The target is an exosome protein from Hadesarchaea archaeon.

Target sequence: MRGQEGQGLTPVRLLREASVRVFVHATESEEKVREILLHLLPEGVKLTSTRLKGHFSNPIITLDAHLTEEEQVLELWRRISAGLSGVENLPQELGKRMEGSSLYLRLDKQLAAGGRFLLTEGGDAIHIRLRLGGSPSQPSEEKIRLLLREAQKEVRGPAV

Starting binder: SLPEPSQAELERVMDKIIAALIAGKKTATIRFRDKDGNRYELRGTRETDTENEFEMVLIFLGQ

Predicted structure:
Amino acid sequence: MRGQEGQGLTPVRLLREASVRVFVHATESEEKVREILLHLLPEGVKLTSTRLKGHFSNPIITLDAHLTEEEQVLELWRRISAGLSGVENLPQELGKRMEGSSLYLRLDKQLAAGGRFLLTEGGDAIHIRLRLGGSPSQPSEEKIRLLLREAQKEVRGPAV
Amino acid sequence: SLPEPSQAELERVMDKIIAALIAGKKTATIRFRDKDGNRYELRGTRETDTENEFEMVLIFLGQ
């Protein structure tokens, strides 16, 4: 079997940056929503608060985080991967979750308040974008499979 | 009553404005069209010099 051995032979810098966005509904405490994000985000990540106005009935508030350090993005990935039901199916879903070099995930916001991560298609979600790095010639599916294997290695520990 | 851009269209423009404000601009403004040809202006303003707290106003400009 050939063509599946990029894992141990190439320096792997597969995550370049991440963006996290969540909307704060008028009925919610911004501070409580900040706490949800702090459970997901590595330490030291600065949050941005934006109040959007216009002809909307209610102002829209967003909280944003932008992660550019490799260690931070990897920690975010590990937290998502460890808690995410059905994450092993991501490679089969890339057609609907990838745009360019970025993977888009939406996590159920209410479950995240309790420390659980579930992919959702609903609008009340934590929106995550992960920009992939590595070789442009390496397929995005292969990159995601490598990231999943790295997350599993952390859970099981280094055997053998 | 007034048209609105899709969430994805609005977020792409918001991202650009947020980046400019984080980089140090006190204001940033972008005009854009949605898929139906409606025209909008999104204007962002930094609320403080020290925190990343921003205000944005969306204005419909016509079709």

All structures and binding outcomes here are computed, not measured.

The first design combines Leu2→Pro + Glu11→Leu + Glu47→Leu. In the starting binder, Leu2 rests against the target's His55, Glu11 on the first helix forms a salt bridge with target Arg21 and touches Phe23, and loop residue Glu47 has no steady partner. The predicted effect is positive, making this the incumbent. Pro2 keeps the His55 contact and Leu11 trades the salt bridge for purely nonpolar packing on Phe23, while Leu47 stays out of contact. Leucine plausibly suits an aromatic neighbor, but the mutations share the credit.

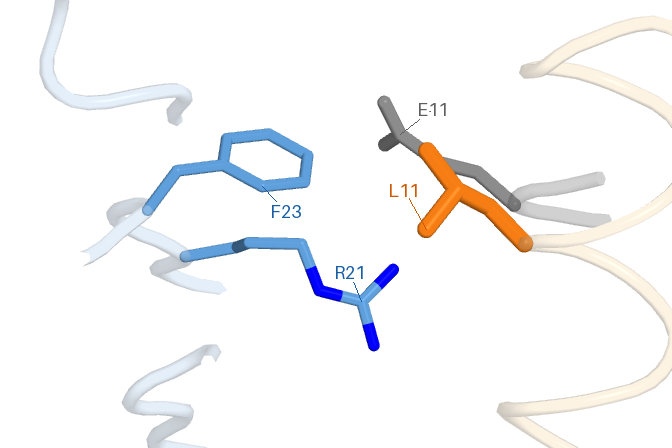
Glu11→Leu beside target Arg21 and Phe23, with the old side chain gray, the new one orange and target residues blue. The close-ups each come from a single predicted structure, whose polar contacts are dashed; the text follows the consensus of the predictions, so the two can differ.

Next comes Met56→Ile, on the binder's third strand. The methionine lies against the target's Thr50 and Leu52, and its backbone hydrogen-bonds to Arg51 and Lys53. Computed binding goes up, and Ile56 is carried forward. It preserves those contacts while new ones appear nearby: binder Met14 reaches target Leu52, Ile18 reaches Thr50, and Asn52 hydrogen-bonds to Thr48. Beta-branched isoleucine favors strands and may help both strand and helix settle against the target.

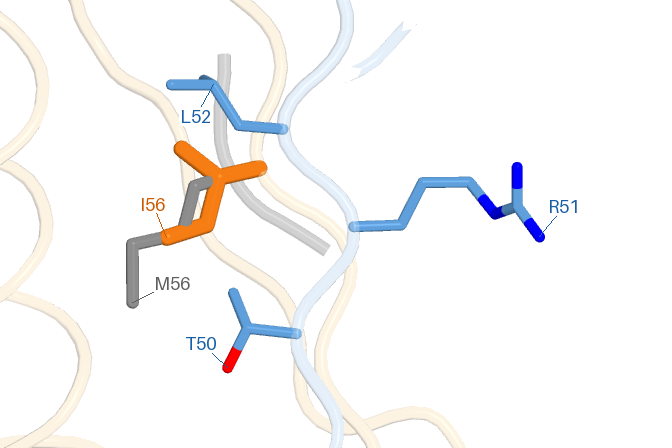
Met56→Ile with target Thr50, Arg51 and Leu52.

Val57→Lys changes the neighboring residue, which only grazes the target's Lys53. The calculation strongly disfavors it. The binder adopts a different pose, with no steady contact for Lys57. Repulsion between the lysines, or the loss of a good strand former, could be responsible.

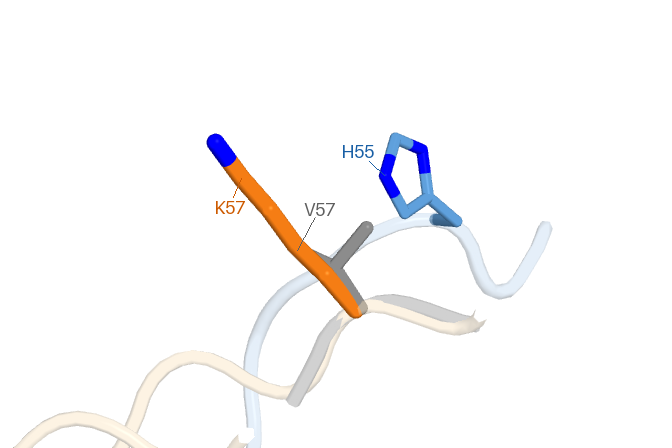
Val57→Lys near target His55, with the old binder overlaid on the new pose.

In Leu42→Val + Phe54→Lys, the leucine on the second strand just brushes target Leu52, while the phenylalanine covers Thr48 and Thr50 and pairs its backbone with Ser49 and Arg51. Computed binding falls sharply, and no reliable complex emerges. Swapping a well-packed ring for a charge is the likelier cause, though the smaller valine may contribute.

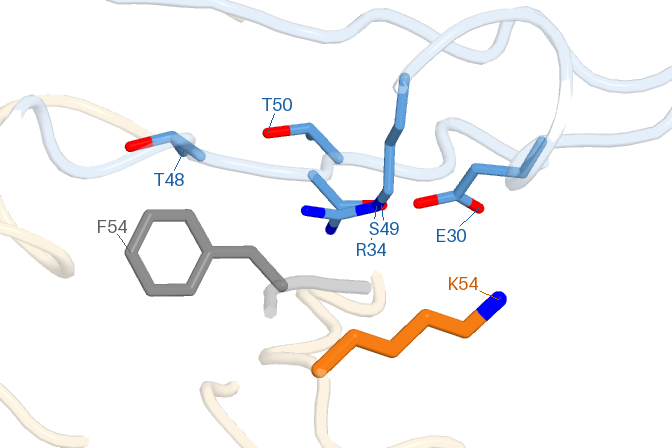
Phe54→Lys, overlaid on the earlier pose, with target Glu30, Arg34, Thr48, Ser49 and Thr50.

Asp49→Pro + Glu53→Val alters a loop residue with no steady target contact and a strand residue at the fringe of the target's Ser49. The predicted effect is neutral, so the incumbent stays. Pro49 remains out of contact and Val53 is as peripheral as the glutamate, which probably explains the indifference.

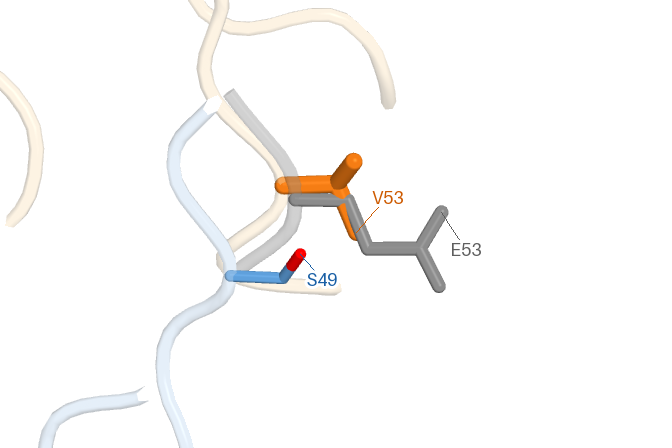
Glu53→Val beside target Ser49.

Asp15→Glu + Ile56→Met lengthens the helix residue that salt-bridges to target Arg21 and restores methionine over Thr50 and Leu52. This is expected to hurt badly, and the binder has no dependable placement. The reversal presumably gives up isoleucine's advantage, but earlier designs docked with methionine, so the longer acid may be a problem too.

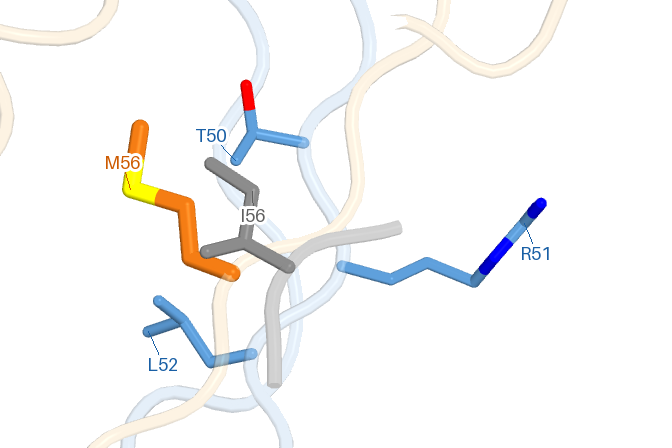
Ile56→Met with target Thr50, Arg51 and Leu52.

Ala20→Pro falls in the first helix, at a position with no lasting target contact. The predicted effect is strongly negative. Pro20 makes no contact either, yet the pose changes. Proline lacks the backbone NH that a helix needs, so it may distort the segment carrying the binder's Leu11, Met14 and Asp15.

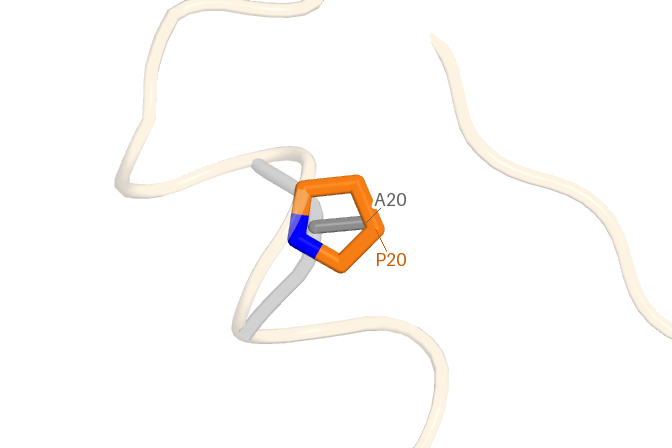
Ala20→Pro, with the old binder overlaid on the new pose and no target residue close enough to draw.

Glu4→Gln removes a charge from the N-terminal loop, where the glutamate leans on the target's Phe56 and hydrogen-bonds to Ser57. Computed binding goes down. Gln4 loses that bond and only skims Phe56, and binder Met14 slips off target Thr50. The loop seems less securely anchored.

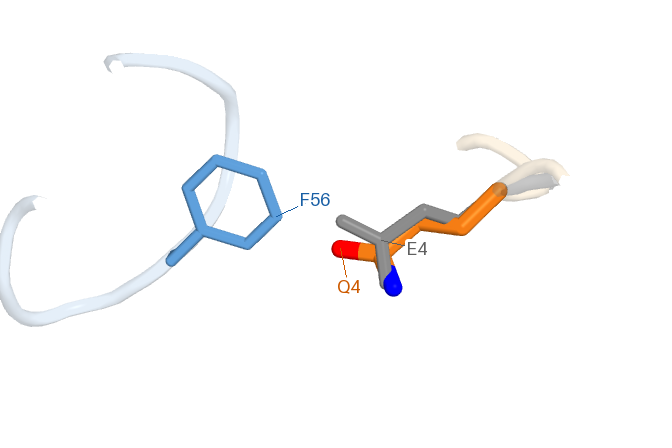
Glu4→Gln near target Phe56, with the old binder overlaid on the new pose.

Ile56→Trp puts the largest side chain where isoleucine meets the target's Thr50 and Leu52. It is heavily disfavored by the calculation, which finds no convincing binding mode. The indole is probably too bulky to fit while the strands stay paired.

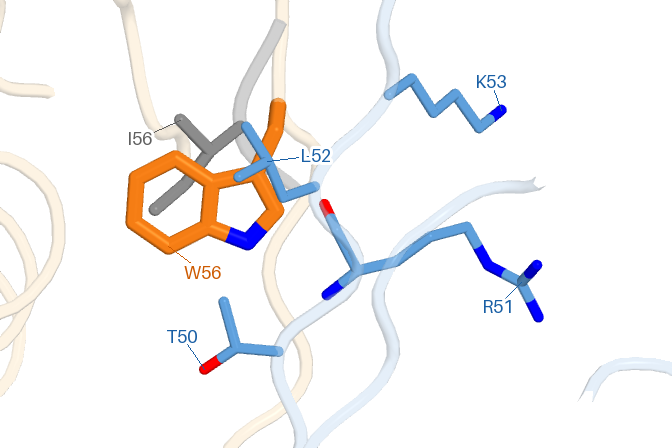
Ile56→Trp, overlaid on the earlier pose, with target Thr50, Arg51, Leu52 and Lys53.

Glu4→Thr + Glu53→Val replaces the glutamate that contacts target Phe56 and Ser57, along with the one bordering Ser49. The pair is expected to help and becomes the incumbent. Thr4 packs against Phe56 without the Ser57 bond, and Val53 remains marginal. Since glutamine let go of Phe56 and threonine holds on, that packing may matter more than the hydrogen bond. Val53 made no evident difference alongside Pro49, which hints at Thr4 as the source of the gain without isolating it.

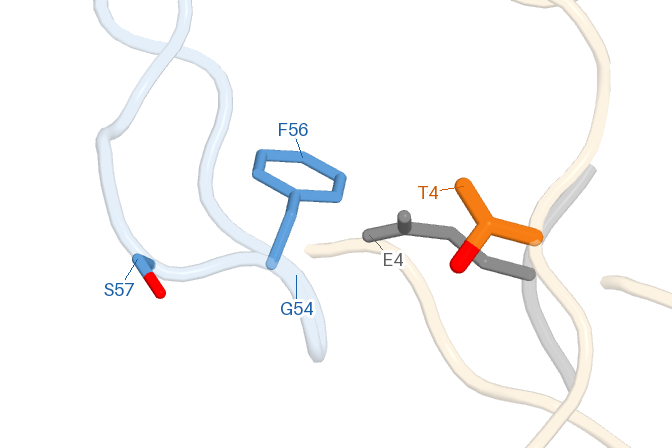
Glu4→Thr with target Gly54, Phe56 and Ser57.

Gln7→Leu changes a helix residue in glancing contact with the target's Phe23 and Ile60. Computed binding holds steady, and the mutation is not kept. Leu7 merely grazes Ile60, apparently too distant to bury much of its nonpolar surface.

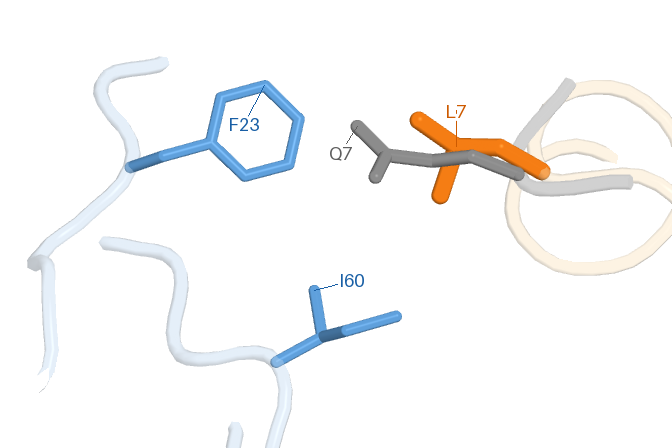
Gln7→Leu with target Phe23 and Ile60.

The next design is Leu42→Arg + Thr50→Gln + Leu58→Phe. Binder Leu42 and Thr50 lightly touch target Leu52 and Lys46, respectively, and Leu58 makes a backbone hydrogen bond with Lys53. The predicted effect is severely negative, with no trustworthy pose. Arginine may disrupt nonpolar packing, or phenylalanine may crowd the end of the paired strand, but the causes cannot be separated.

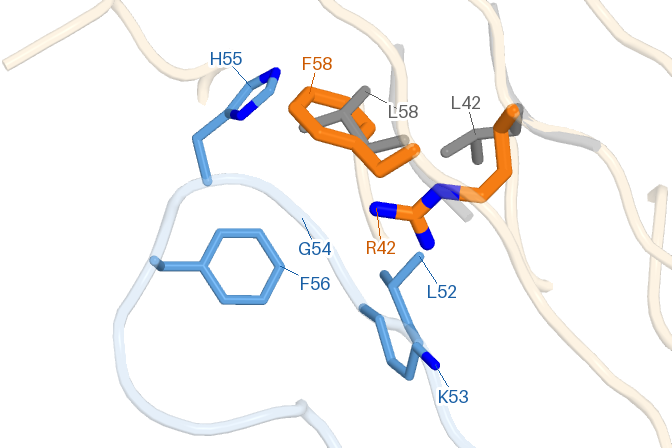
Leu58→Phe and Leu42→Arg, overlaid on the earlier pose, with target Leu52, Lys53, Gly54, His55 and Phe56.

Gln7→Asn + Phe54→Pro + Ile56→Met alters the residue skirting target Phe23 and Ile60, plus both strand residues that pack around Thr50. Computed binding drops steeply, and the complex becomes uncertain. Proline is the chief suspect, since it removes the ring and cannot donate a backbone hydrogen bond for strand pairing. Methionine probably adds to the cost.

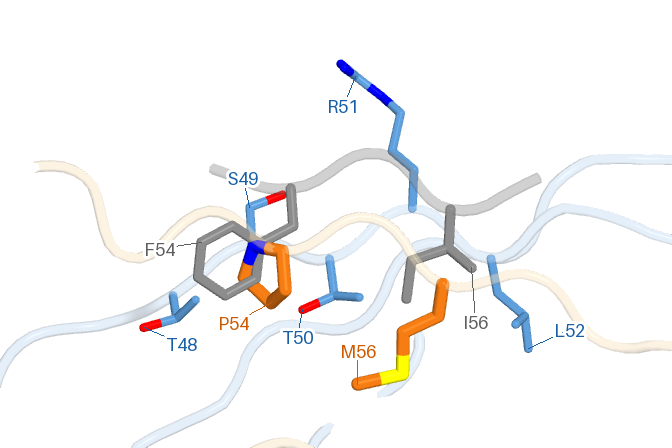
Ile56→Met and Phe54→Pro with target Thr48, Ser49, Thr50, Arg51 and Leu52.

Leu11→Ile reshapes the side chain lying against the target's Phe23. The calculation shows no clear preference, so leucine stays. Isoleucine makes the same contact, suggesting that nonpolar character counts for more here than exact shape.

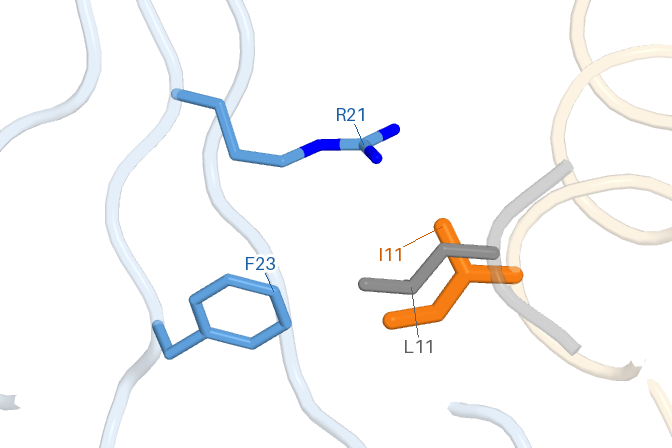
Leu11→Ile with target Arg21 and Phe23.

In Pro2→Arg + Ile22→Thr + Thr50→Tyr, the proline rests on target His55, while the other residues sit at the margins of target Thr48 and Lys46, respectively. The predicted effect is negligible, and the incumbent stands. Arg2 keeps the His55 packing and adds a hydrogen bond, Thr22 drops out of contact, and Tyr50 stays peripheral. Either these edge positions are tolerant, or small gains and losses cancel.

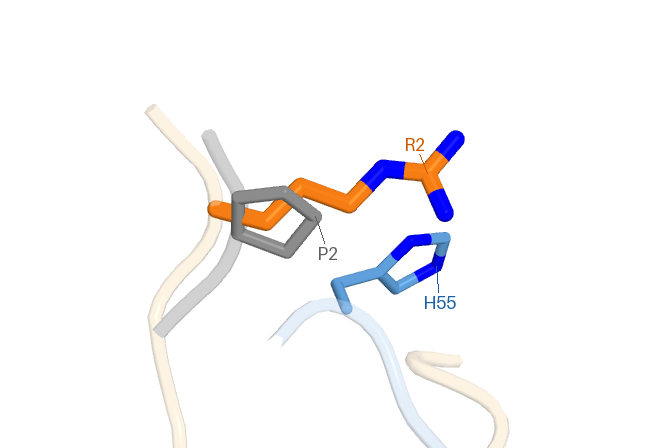
Pro2→Arg beside target His55.

Leu11→Glu + Phe60→Leu returns an acid to the position against target Phe23 and shrinks a strand residue that brushes His55. The combination is expected to hurt. Glu11 regains its Arg21 salt bridge and still touches Phe23, but Leu60 has no steady partner. Binder Met14 also loses target Thr50, and Asn52 loses its hydrogen bond to Thr48. This fits a preference for a nonpolar residue at 11, although Leu60 may share the blame.

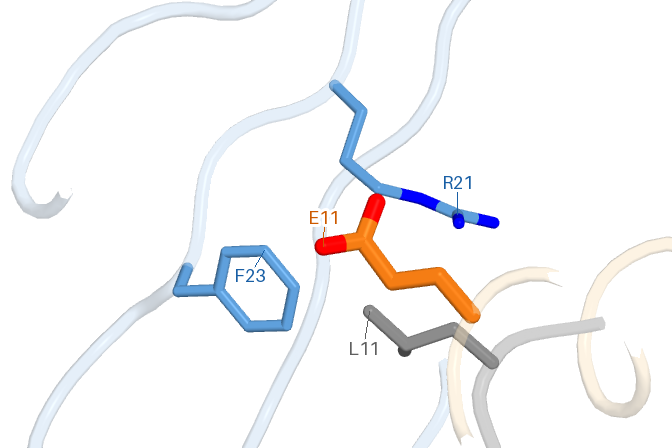
Leu11→Glu with target Arg21 and Phe23.

Pro2→Ala + Asn52→Asp + Phe54→Tyr changes the contact with target His55, the asparagine hydrogen-bonded to Thr48, and the ring spanning Thr48 and Thr50. The calculation disfavors it by a wide margin. Ala2 and Pro3 gain backbone bonds to His55 and the strands remain paired, but Asp52 loses the side-chain bond to Thr48 and Tyr54 no longer packs on Thr50. Those losses suggest that this patch is sensitive to added charge or an extra hydroxyl.

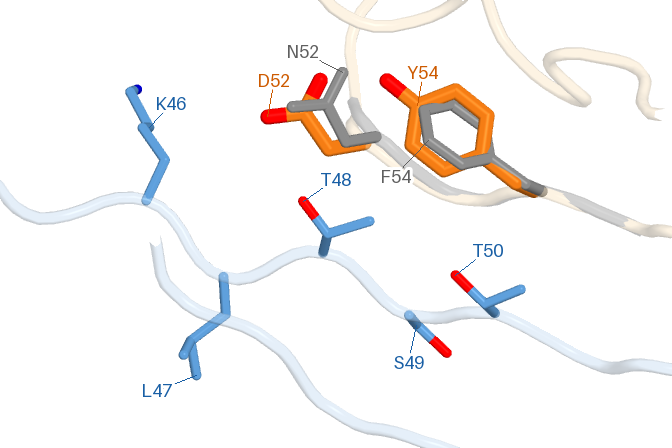
Phe54→Tyr and Asn52→Asp with target Lys46, Leu47, Thr48, Ser49 and Thr50.

Pro2→His + Thr4→Trp + Glu55→Ser enlarges the loop residues touching target His55 and Phe56, and replaces the strand glutamate that salt-bridges to Lys53. Computed binding goes far down, leaving no credible pose. Crowding in the loop and the missing charge pair are both plausible causes.

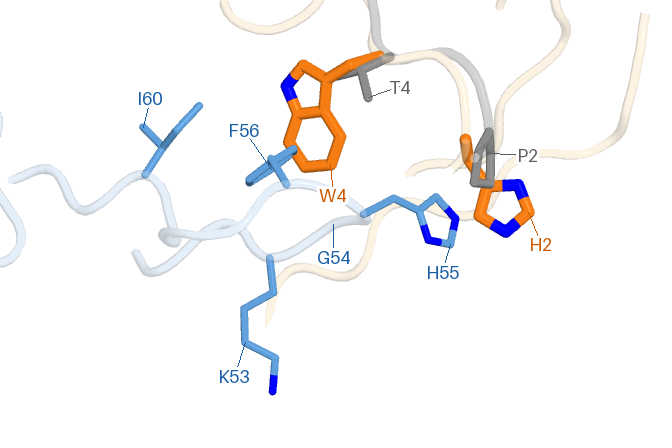
Thr4→Trp and Pro2→His, overlaid on the earlier pose, with target Lys53, Gly54, His55, Phe56 and Ile60.

The best design overall carries Leu2→Pro + Glu4→Thr + Glu11→Leu + Glu47→Leu + Glu53→Val + Met56→Ile. Its interface is confidently modelled, and its predicted binding is far better than the starting binder's.

Final binder: SPPTPSQAELLRVMDKIIAALIAGKKTATIRFRDKDGNRYELRGTRLTDTENVFEIVLIFLGQ

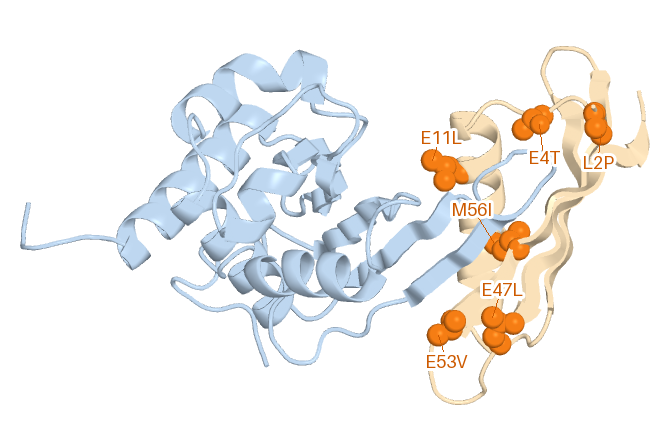
The final complex, with the target pale blue, the binder pale orange and side chains that differ from the start as orange spheres.

Against this target, the predictions favor a binder strand whose backbone, at positions 52, 54, 56 and 58, pairs with the target's Ser49, Arg51 and Lys53. Along it, they favor Asn52 bonded to target Thr48, phenylalanine at 54 over Thr48 and Thr50, and compact isoleucine at 56 over Thr50 and Leu52. On the helix, Leu10, Met14 and Ile18 extend that nonpolar cover, and leucine or isoleucine at 11 meets target Phe23. The best model also keeps salt bridges from binder Asp15 to target Arg21 and from Glu55 to Lys53, with Pro2 and Thr4 resting on target His55 and Phe56.

The predictions argue against tryptophan at 56, lysine at 57 and proline at 20 in the helix. With less certainty, because the mutations came in groups, they also discourage replacing Phe54, losing the Glu55 charge or putting an acid at 11 or 52.